Mutating a minibinder against a Streptomyces AMP-binding protein

Target, an AMP-binding protein from Streptomyces (possibly a single domain of it): MEMMKVSMDCVHQIFEGQAARTPRATAVVFEGQGTAYGELNARANRLARHLVAHGVRRGETVGVLLERDTELVVAVLAVLKAGAGYTLLDPGLPVERVRAVASLAGVSRVVTLARFAGHWDGTRVRSVAVDAE

Starting binder: QNYKNKLPVLRKDDKAYYVQFAEEGDEPKIYLPLVDKNGKELKIYNLNKEEDRKEVREILKKLGVEVASDDPISFVLALIQAQQ

In silico complex, binder last:
């Protein structure tokens, strides 16, 4: 019997419990492709460690500038696992609007794709591209 | 806006869905309040109830998002995915 204490009442902690109980169950689907809870959790843990290593602090707000695919969910979970909050930034908006939203939210770091990294050229915002090695 | 048990997961038009956890016995209950622009709770879905998951699945389907499994967490993940 698996004992899990729900502390902080956060999505990522309850997600971790589900992943431990049903690691092979499908957690998300995108374009007909399923990703199991165990895999999703492992991907989110790896990204969370990367964010912490690059200076993400507890309580900061991290921007997420991704499309709807599975990586969006990975990134949101990773930001929460790092102890930060997130704000979603819409890649369908003009760059100036994306920057304005990020500025109002107090964002200094964005999880994104390499093709969107240029949104932050000339700004103090630092991006982490999830599709770069 | 990030209160202990409340996470905004989907904003559409002038309404917002939040995920709210409650500890009731040994199992967490996962609620999804729908709130209007004035902060009034219009409806509270209980993702632990099949009837409510069925309704939320139809909402997500209209937004082009498929819910992967019938467990409450899979619905929360789908709602996050639907925000774009």
């Amino acid at each position: 019997m698996e004992m899990m204490k729900v502390s902080m009442d956060c999505v990522h902690q309850i997600f971790e419990g589900q992943a431990a109980r049903t690691p092979r169950a499908t957690a998300v689907v995108f374009e007909g492709q399923g990703t199991a809870y165990g895999e999703l959790n492992a991907r989110a843990n790896r990204l969370a460690r990367h964010l912490v290593a690059h200076g993400v602090r507890r309580g900061e707000t991290v921007g997420v500038l991704l499309e709807r695919d599975t990586e969006l969910v990975v990134a949101v979970l990773a930001v929460l696992k790092a102890g930060a909050g997130y704000t979603l930034l819409d890649p369908g908006l003009p760059v100036e609007r994306v920057r304005a939203v990020a500025s109002l939210a107090g964002v200094s770091r964005v999880v994104t794709l390499a093709r969107f990294a240029g949104h932050w050229d000339g700004t103090r915002v630092r991006s982490v591209a999830v599709d770069a090695e | 806006q990030n209160y202990k048990n409340k996470l905004p997961v989907l904003r559409k038009d002038d309404k917002a869905y939040y995920v709210q956890f409650a500890e009731e016995g040994d199992e967490p209950k996962i609620y999804l309040p729908l709130v209007d622009k004035n902060g009034k709770e219009l409806k509270i879905y209980n993702l632990n109830k099949e009837e409510d998951r069925k309704e939320v699945r139809e909402i997500l389907k209209k937004l082009g998002v498929e819910v992967a499994s019938d467990d409450p967490i899979s619905f929360v993940l789908a709602l996050i995915q639907a925000q774009q």

All structures and outcomes described here came from computer prediction rather than measurement, and real binding may differ.

The first candidate combined I73->A, L77->F and I80->F, and its predicted hold on the target was looser than the starting design's. All three positions lay on the binder's second helix. I73 had rested against the target's I14, F15, Q18 and Y37, whereas alanine reached only Y37. F77 kept the leucine's contacts with the target's F15, A27, V28, V73 and L77 and added Y37 and L40, while F80 added the target's Y86 to V76. Either the trimmed side chain or the bulky rings could have been responsible. The starting design remained the best so far.

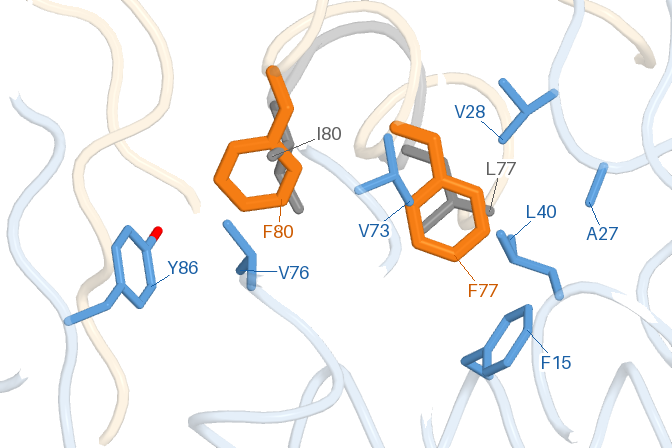
L77->F and I80->F near the target's F15, A27, V28, V76 and Y86, with old side chains in gray, new ones in orange and target residues in blue. Here and below, any dashes link polar atoms that lie close in one sampled model; the description keeps to bonds found in a majority of the models.

Versus the starting design, P33->A was predicted to bind about equally well. Neither proline nor alanine at this site, on the binder's third strand, made lasting contact with the target. The mutation was not kept.

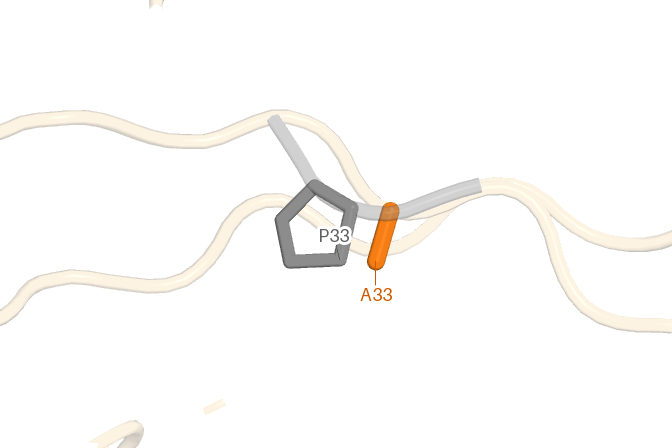
P33->A, with no target residue near enough to draw.

Carrying S74->K, V76->A and Q84->R, the binder was expected to bind far worse than the best design so far, and it could not be placed reliably on the target. The backbone of binder S74 had hydrogen-bonded to the target's Y37, and binder V76 had leaned on the target's V11. Q84, the binder's last residue, had bonded to the backbone of the target's L66 and lain against R68 and L72. An arginine there might have been repelled by R68, but the three mutations could not be judged separately.

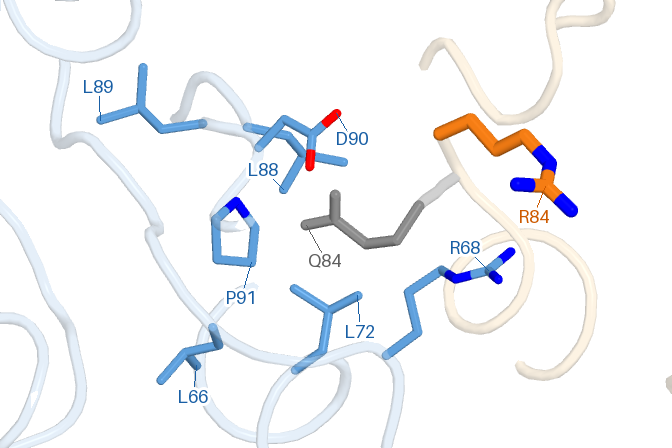
Q84->R among the target's L66, R68, L72 and L88 to P91.

Together, E23->R, S69->H and L77->S were predicted to make a far poorer binder, again with no dependable placement. Binder E23 had made no lasting contact, and S69 had only brushed the target's T26. Binder L77, however, had sat in a hydrophobic patch that included the target's F15, V28 and V73. A small polar serine would suit that patch badly, although the other mutations may also have contributed.

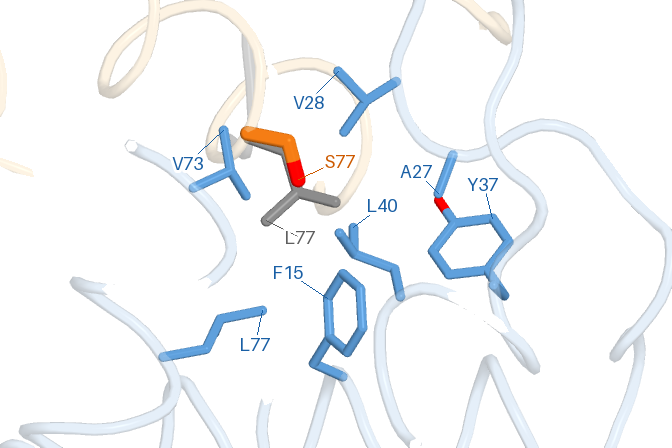
L77->S facing the target's F15, A27, V28, Y37, L40, V73 and L77.

The candidate with I80->A alone showed a large loss in predicted affinity. The binder's isoleucine had rested on the target's V76, while alanine merely grazed the target's L72. Binder D71 also stopped lying against the target's Y37. Modest as its contact had looked, I80 probably supplied hydrophobic bulk that helped seat the helix.

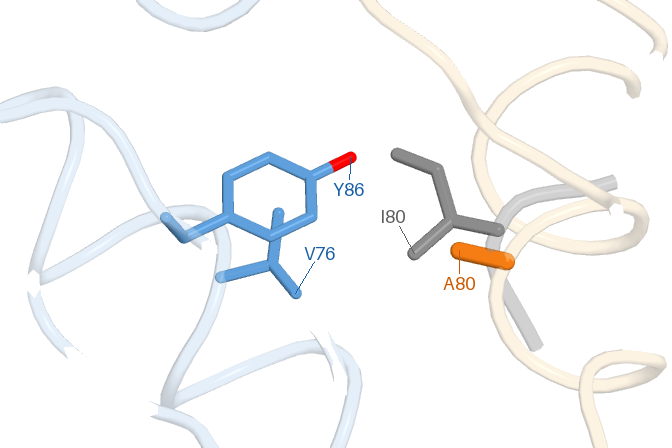
I80->A beside the target's V76 and Y86.

Judged against the best design so far, still the starting one, S74->N had a looser modelled hold. The binder's serine had bonded to the target's Y37 through its backbone. Asparagine bonded to both Y37 and the backbone of the target's T26, but binder D71 no longer lay against Y37, and binder E24 came close to the target's like-charged E2. An added hydrogen bond need not be a net gain, since polar groups must give up water to form it, and the larger side chain may also have fitted less easily.

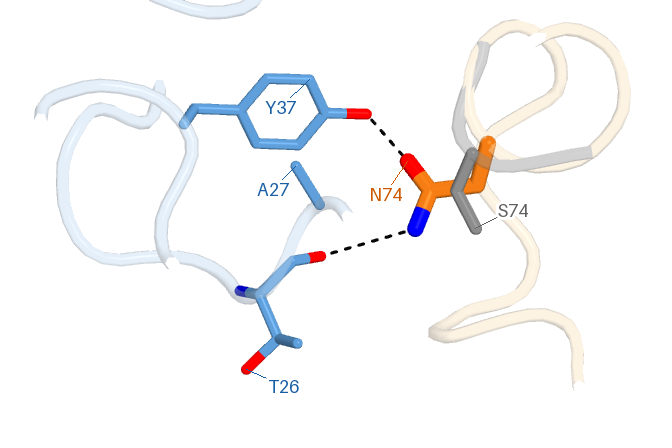
S74->N with the target's T26, A27 and Y37.

S69->Y was predicted to bind far worse, and the complex had no trustworthy arrangement. The serine, in the loop before the binder's second helix, had only skimmed the target's T26, so lost contacts hardly explained the result. The loop may have lacked room for a ring, which would also fit the earlier candidate containing S69->H.

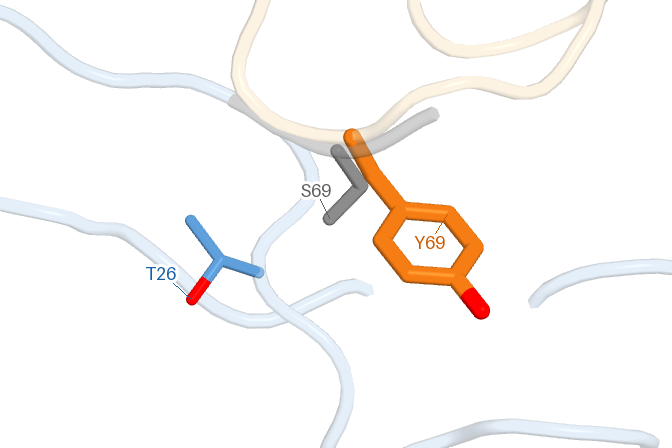
S69->Y next to the target's T26.

With I73->P, the binder was expected to bind much like the best design so far. Proline gave up the target's I14 but still met F15, Q18 and Y37. It often disrupts helices, yet is commonly tolerated at their beginning, where this position lay. The isoleucine was retained.

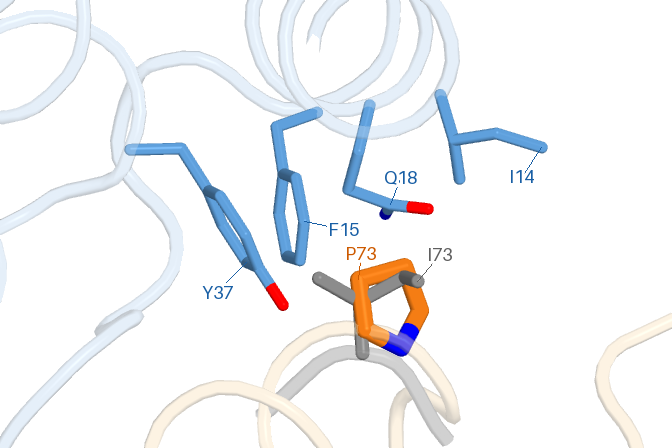
I73->P by the target's I14, F15, Q18 and Y37.

Against the best design so far, L77->A was predicted to leave a far poorer binder. The binder settled in a different position, with alanine against the target's V11, I14 and F15 and away from the leucine's other partners, A27, V28, V73 and L77. This single mutation suggested that binder L77 anchored the helix in the hydrophobic patch, consistent with the earlier result involving serine.

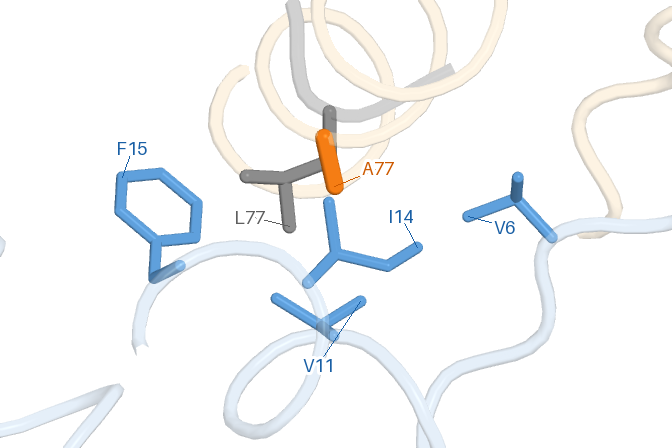
L77->A with the target's V6, V11, I14 and F15, the old binder overlaid on the new placement.

The F21->A candidate showed a gain in predicted affinity. The phenylalanine, on the binder's second strand, had covered the target's D9, C10, V11 and I14, and alanine kept only C10. Elsewhere, binder Q20 reached the target's V6 and binder I30 reached I14, while the backbone of binder L63 lost its hydrogen bond to the target's R68. Removing the ring may have let the strands settle more comfortably, so a residue with many neighbours was not necessarily a helpful one. This became the best design so far.

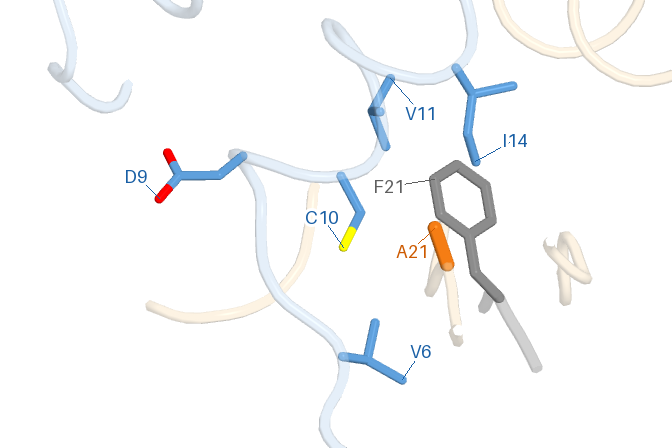
F21->A near the target's V6, D9, C10, V11 and I14.

Judged against that new design, S74->W had a far looser predicted hold, with no reliable placement on the target. In the F21->A background, the serine had hydrogen-bonded to the backbone of the target's A27. Tryptophan was probably too large to sit so close to the target. Every candidate that enlarged this binder residue, to lysine, asparagine or tryptophan, had fared worse, though lysine was never tried alone.

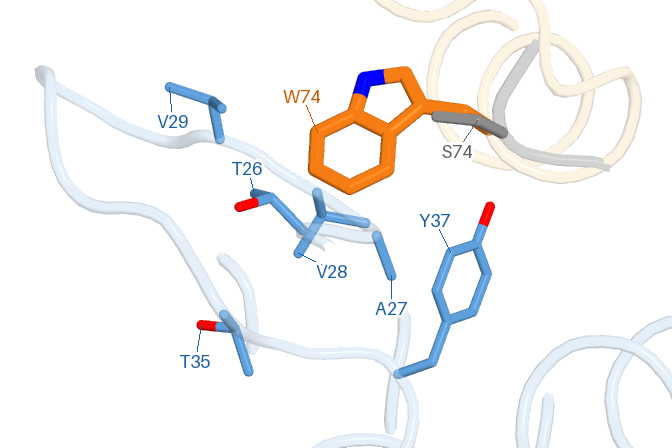
S74->W near the target's T26 to V29, T35 and Y37, the variant overlaid on the earlier design's placement.

Versus the best design so far, the combination of K6->Y, E23->Y and Q81->L was predicted to bind better. Binder position 6 stayed peripheral, only skimming the target's S7 and M8. Where binder E23 had grazed the target's M4 and C10, tyrosine lay against C10 and I14, a nonpolar surface better suited to a ring than to a charge. Binder L81 gave up the glutamine's hydrogen bond to the backbone of the target's V29, but kept its own backbone bond to R68 and nestled among V28, R68, D69 and V73. The backbones of binder A21 and L63 also gained bonds to the target's S7 and R68, respectively. Better hydrophobic burial was a plausible cause, though no single mutation could be credited. All three were carried forward.

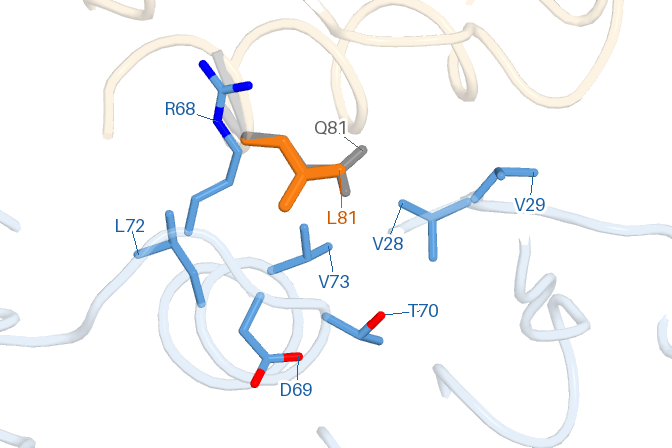
Q81->L among the target's V28, V29, R68, D69, T70, L72 and V73.

Carrying I73->M, the binder was expected to bind about as well as this updated design. Methionine kept the target's I14, F15 and Y37 but lost Q18. Nearby, binder S74 traded its hydrogen bond to the target's A27 for one to Y37, and binder S69 bonded to the backbone of T26. As with proline, the site seemed to accept another nonpolar shape without benefiting, and I73 stayed.

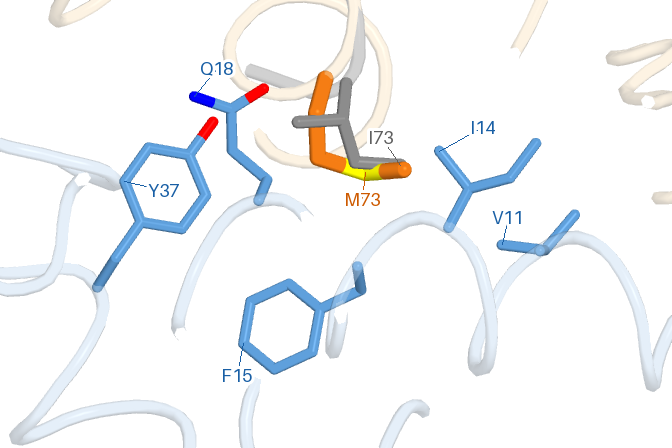
I73->M with the target's V11, I14, F15, Q18 and Y37.

Y6->L, V9->E and E66->W together were predicted to leave binding essentially unchanged. Binder L6 lay against the target's M8 and made a backbone hydrogen bond to Y86, while binder P8 lost its own bond to Y86 and binder L7 left the target's V11 and L80. Binder E9 lost the valine's faint contact with Y86, and W66 only brushed the target's V29, on which the glutamate had rested. Gains and losses may have cancelled, and none of these mutations was kept.

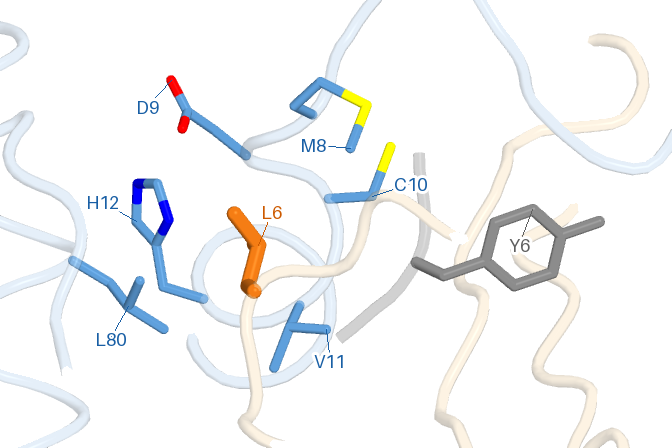
Y6->L near the target's M8 to H12 and L80, the old binder overlaid on the new placement.

The candidate with Y6->F, E66->A and D71->I showed a large loss in predicted affinity. None of the new residues kept a lasting contact, and the backbone bonds from binder A21 and L63 to the target's S7 and R68 disappeared. Binder D71 had lain against the target's Q18 and hydrogen-bonded to Y37, which an isoleucine side chain cannot do. That made D71->I a reasonable suspect, especially as positions 6 and 66 had just tolerated other changes, but it was not tested alone.

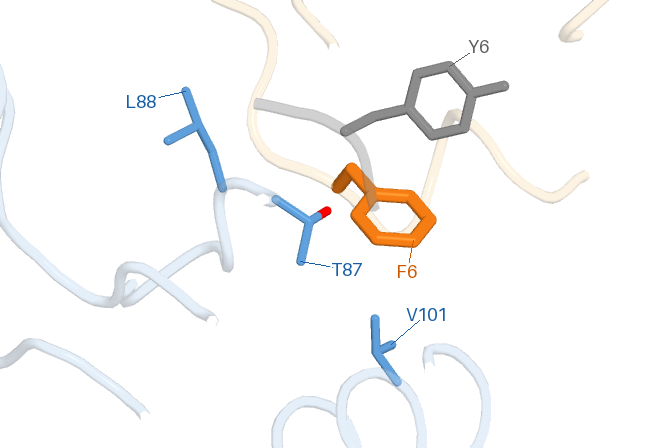
Y6->F with the target's T87, L88 and V101, the old binder overlaid on the new placement.

Judged against the best design so far, the modelled hold of N46->D was neither firmer nor looser. The position, on the binder's fourth strand, had no lasting target contact with either residue, so the new charge apparently mattered little. It was not adopted.

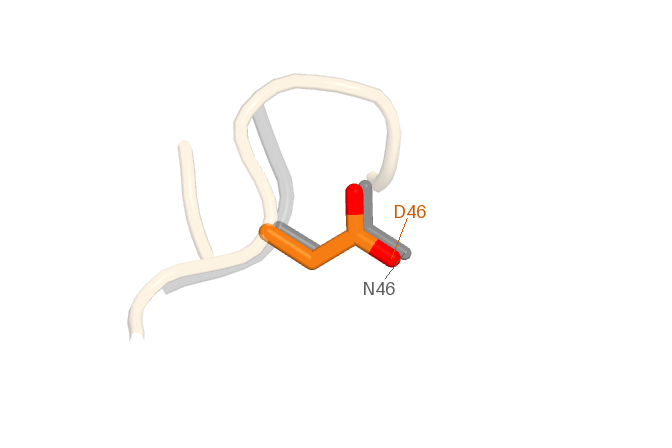
N46->D, with no target residue within drawing range.

I30->V was predicted to bind about equally well. The isoleucine, on the binder's third strand, had rested on the target's I14, which the shorter valine only just reached. Binder Q84 meanwhile gained contact with the target's L88. The lost methyl group seemed to count for little, and I30 was retained.

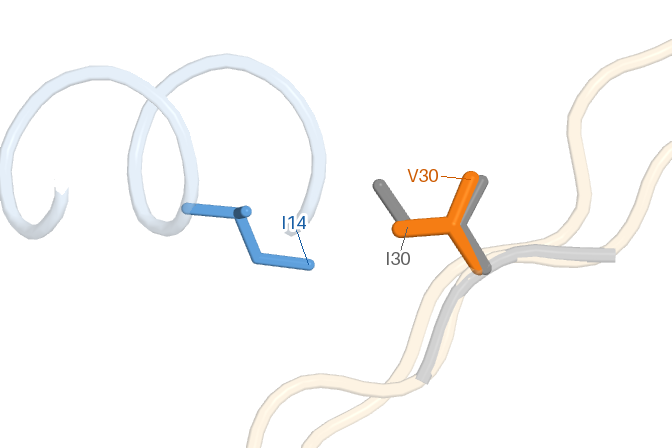
I30->V beside the target's I14.

With P33->H, the binder was expected to bind better than the best design so far. Like proline, histidine made no lasting target contact. Elsewhere, binder N5 formed a backbone-to-backbone hydrogen bond with the target's M8, binder A21 reached V11, and binder Q84 reached L88. An indirect adjustment of the binder was possible, but alanine here had changed little in the starting design, so losing proline was not an evident explanation and the cause remained unclear. The mutation was carried forward.

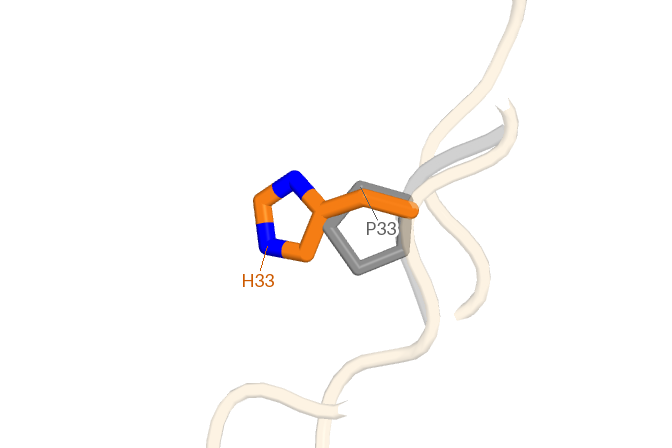
P33->H, with no target residue close enough to show.

Against that design, E24->K was predicted to leave binding about the same. The glutamate, on the binder's second strand, had skimmed the target's E2, M3 and M4, and lysine skimmed E2 and M4. Reversing the charge near E2 might have seemed attractive, but such a glancing contact probably offered little to gain. It was not kept.

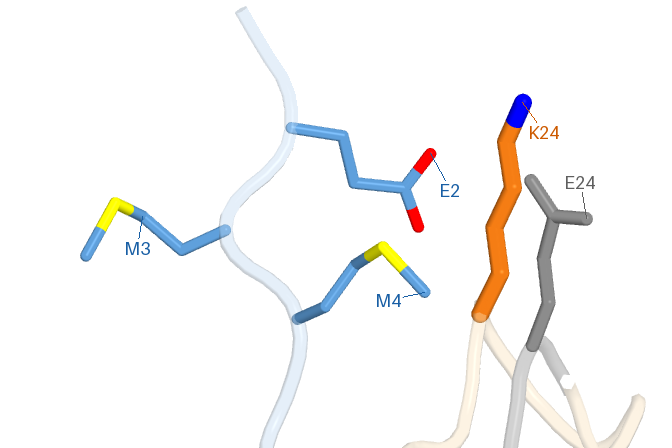
E24->K near the target's E2, M3 and M4.

The best design overall carried K6->Y, F21->A, E23->Y, P33->H and Q81->L. It was predicted to bind far better than the starting design, and its interface was modelled with confidence.

Final binder: QNYKNYLPVLRKDDKAYYVQAAYEGDEPKIYLHLVDKNGKELKIYNLNKEEDRKEVREILKKLGVEVASDDPISFVLALILAQQ

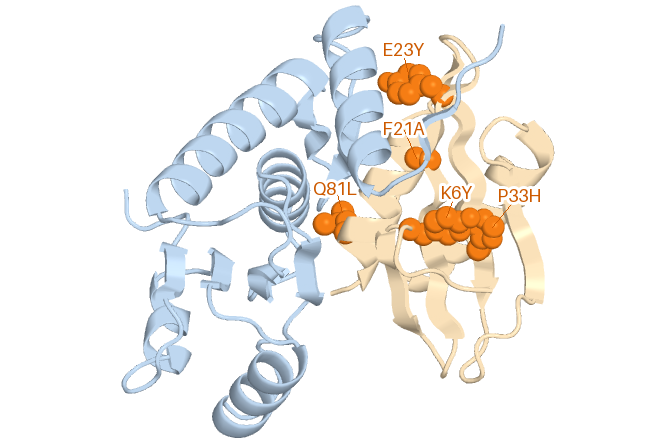
The whole final complex, with the target in pale blue, the binder in pale orange and the side chains that differ from the start as orange spheres.

For this target, the predictions favored a binder helix with medium-sized hydrophobic side chains at L77 and I80, facing the target's F15, A27, V73, V76 and L77. Alanine at either position was very costly, and phenylalanines did not help in the combination tried. Binder position 73, against the target's I14, F15, Q18 and Y37, accepted isoleucine, methionine or proline. Positions 69 and 74 did best as small serines, and rings there were the clearest additions to avoid. D71, bonded to the target's Y37, and Q84, bonded to its backbone at L66 and L89, seemed worth preserving, though each was changed only alongside other mutations.

On the binder's strands, the predictions favored alanine over phenylalanine at position 21, facing the target's C10 and V11, while L7 and P8 held the region around the target's Y86. Binder Y23 against the target's I14 and binder L81 against its V73 were favored as a group with Y6, and H33 was favored for reasons the contacts did not reveal. Charge changes at binder positions 24 and 46, at or beyond the rim of the interface, offered no predicted benefit.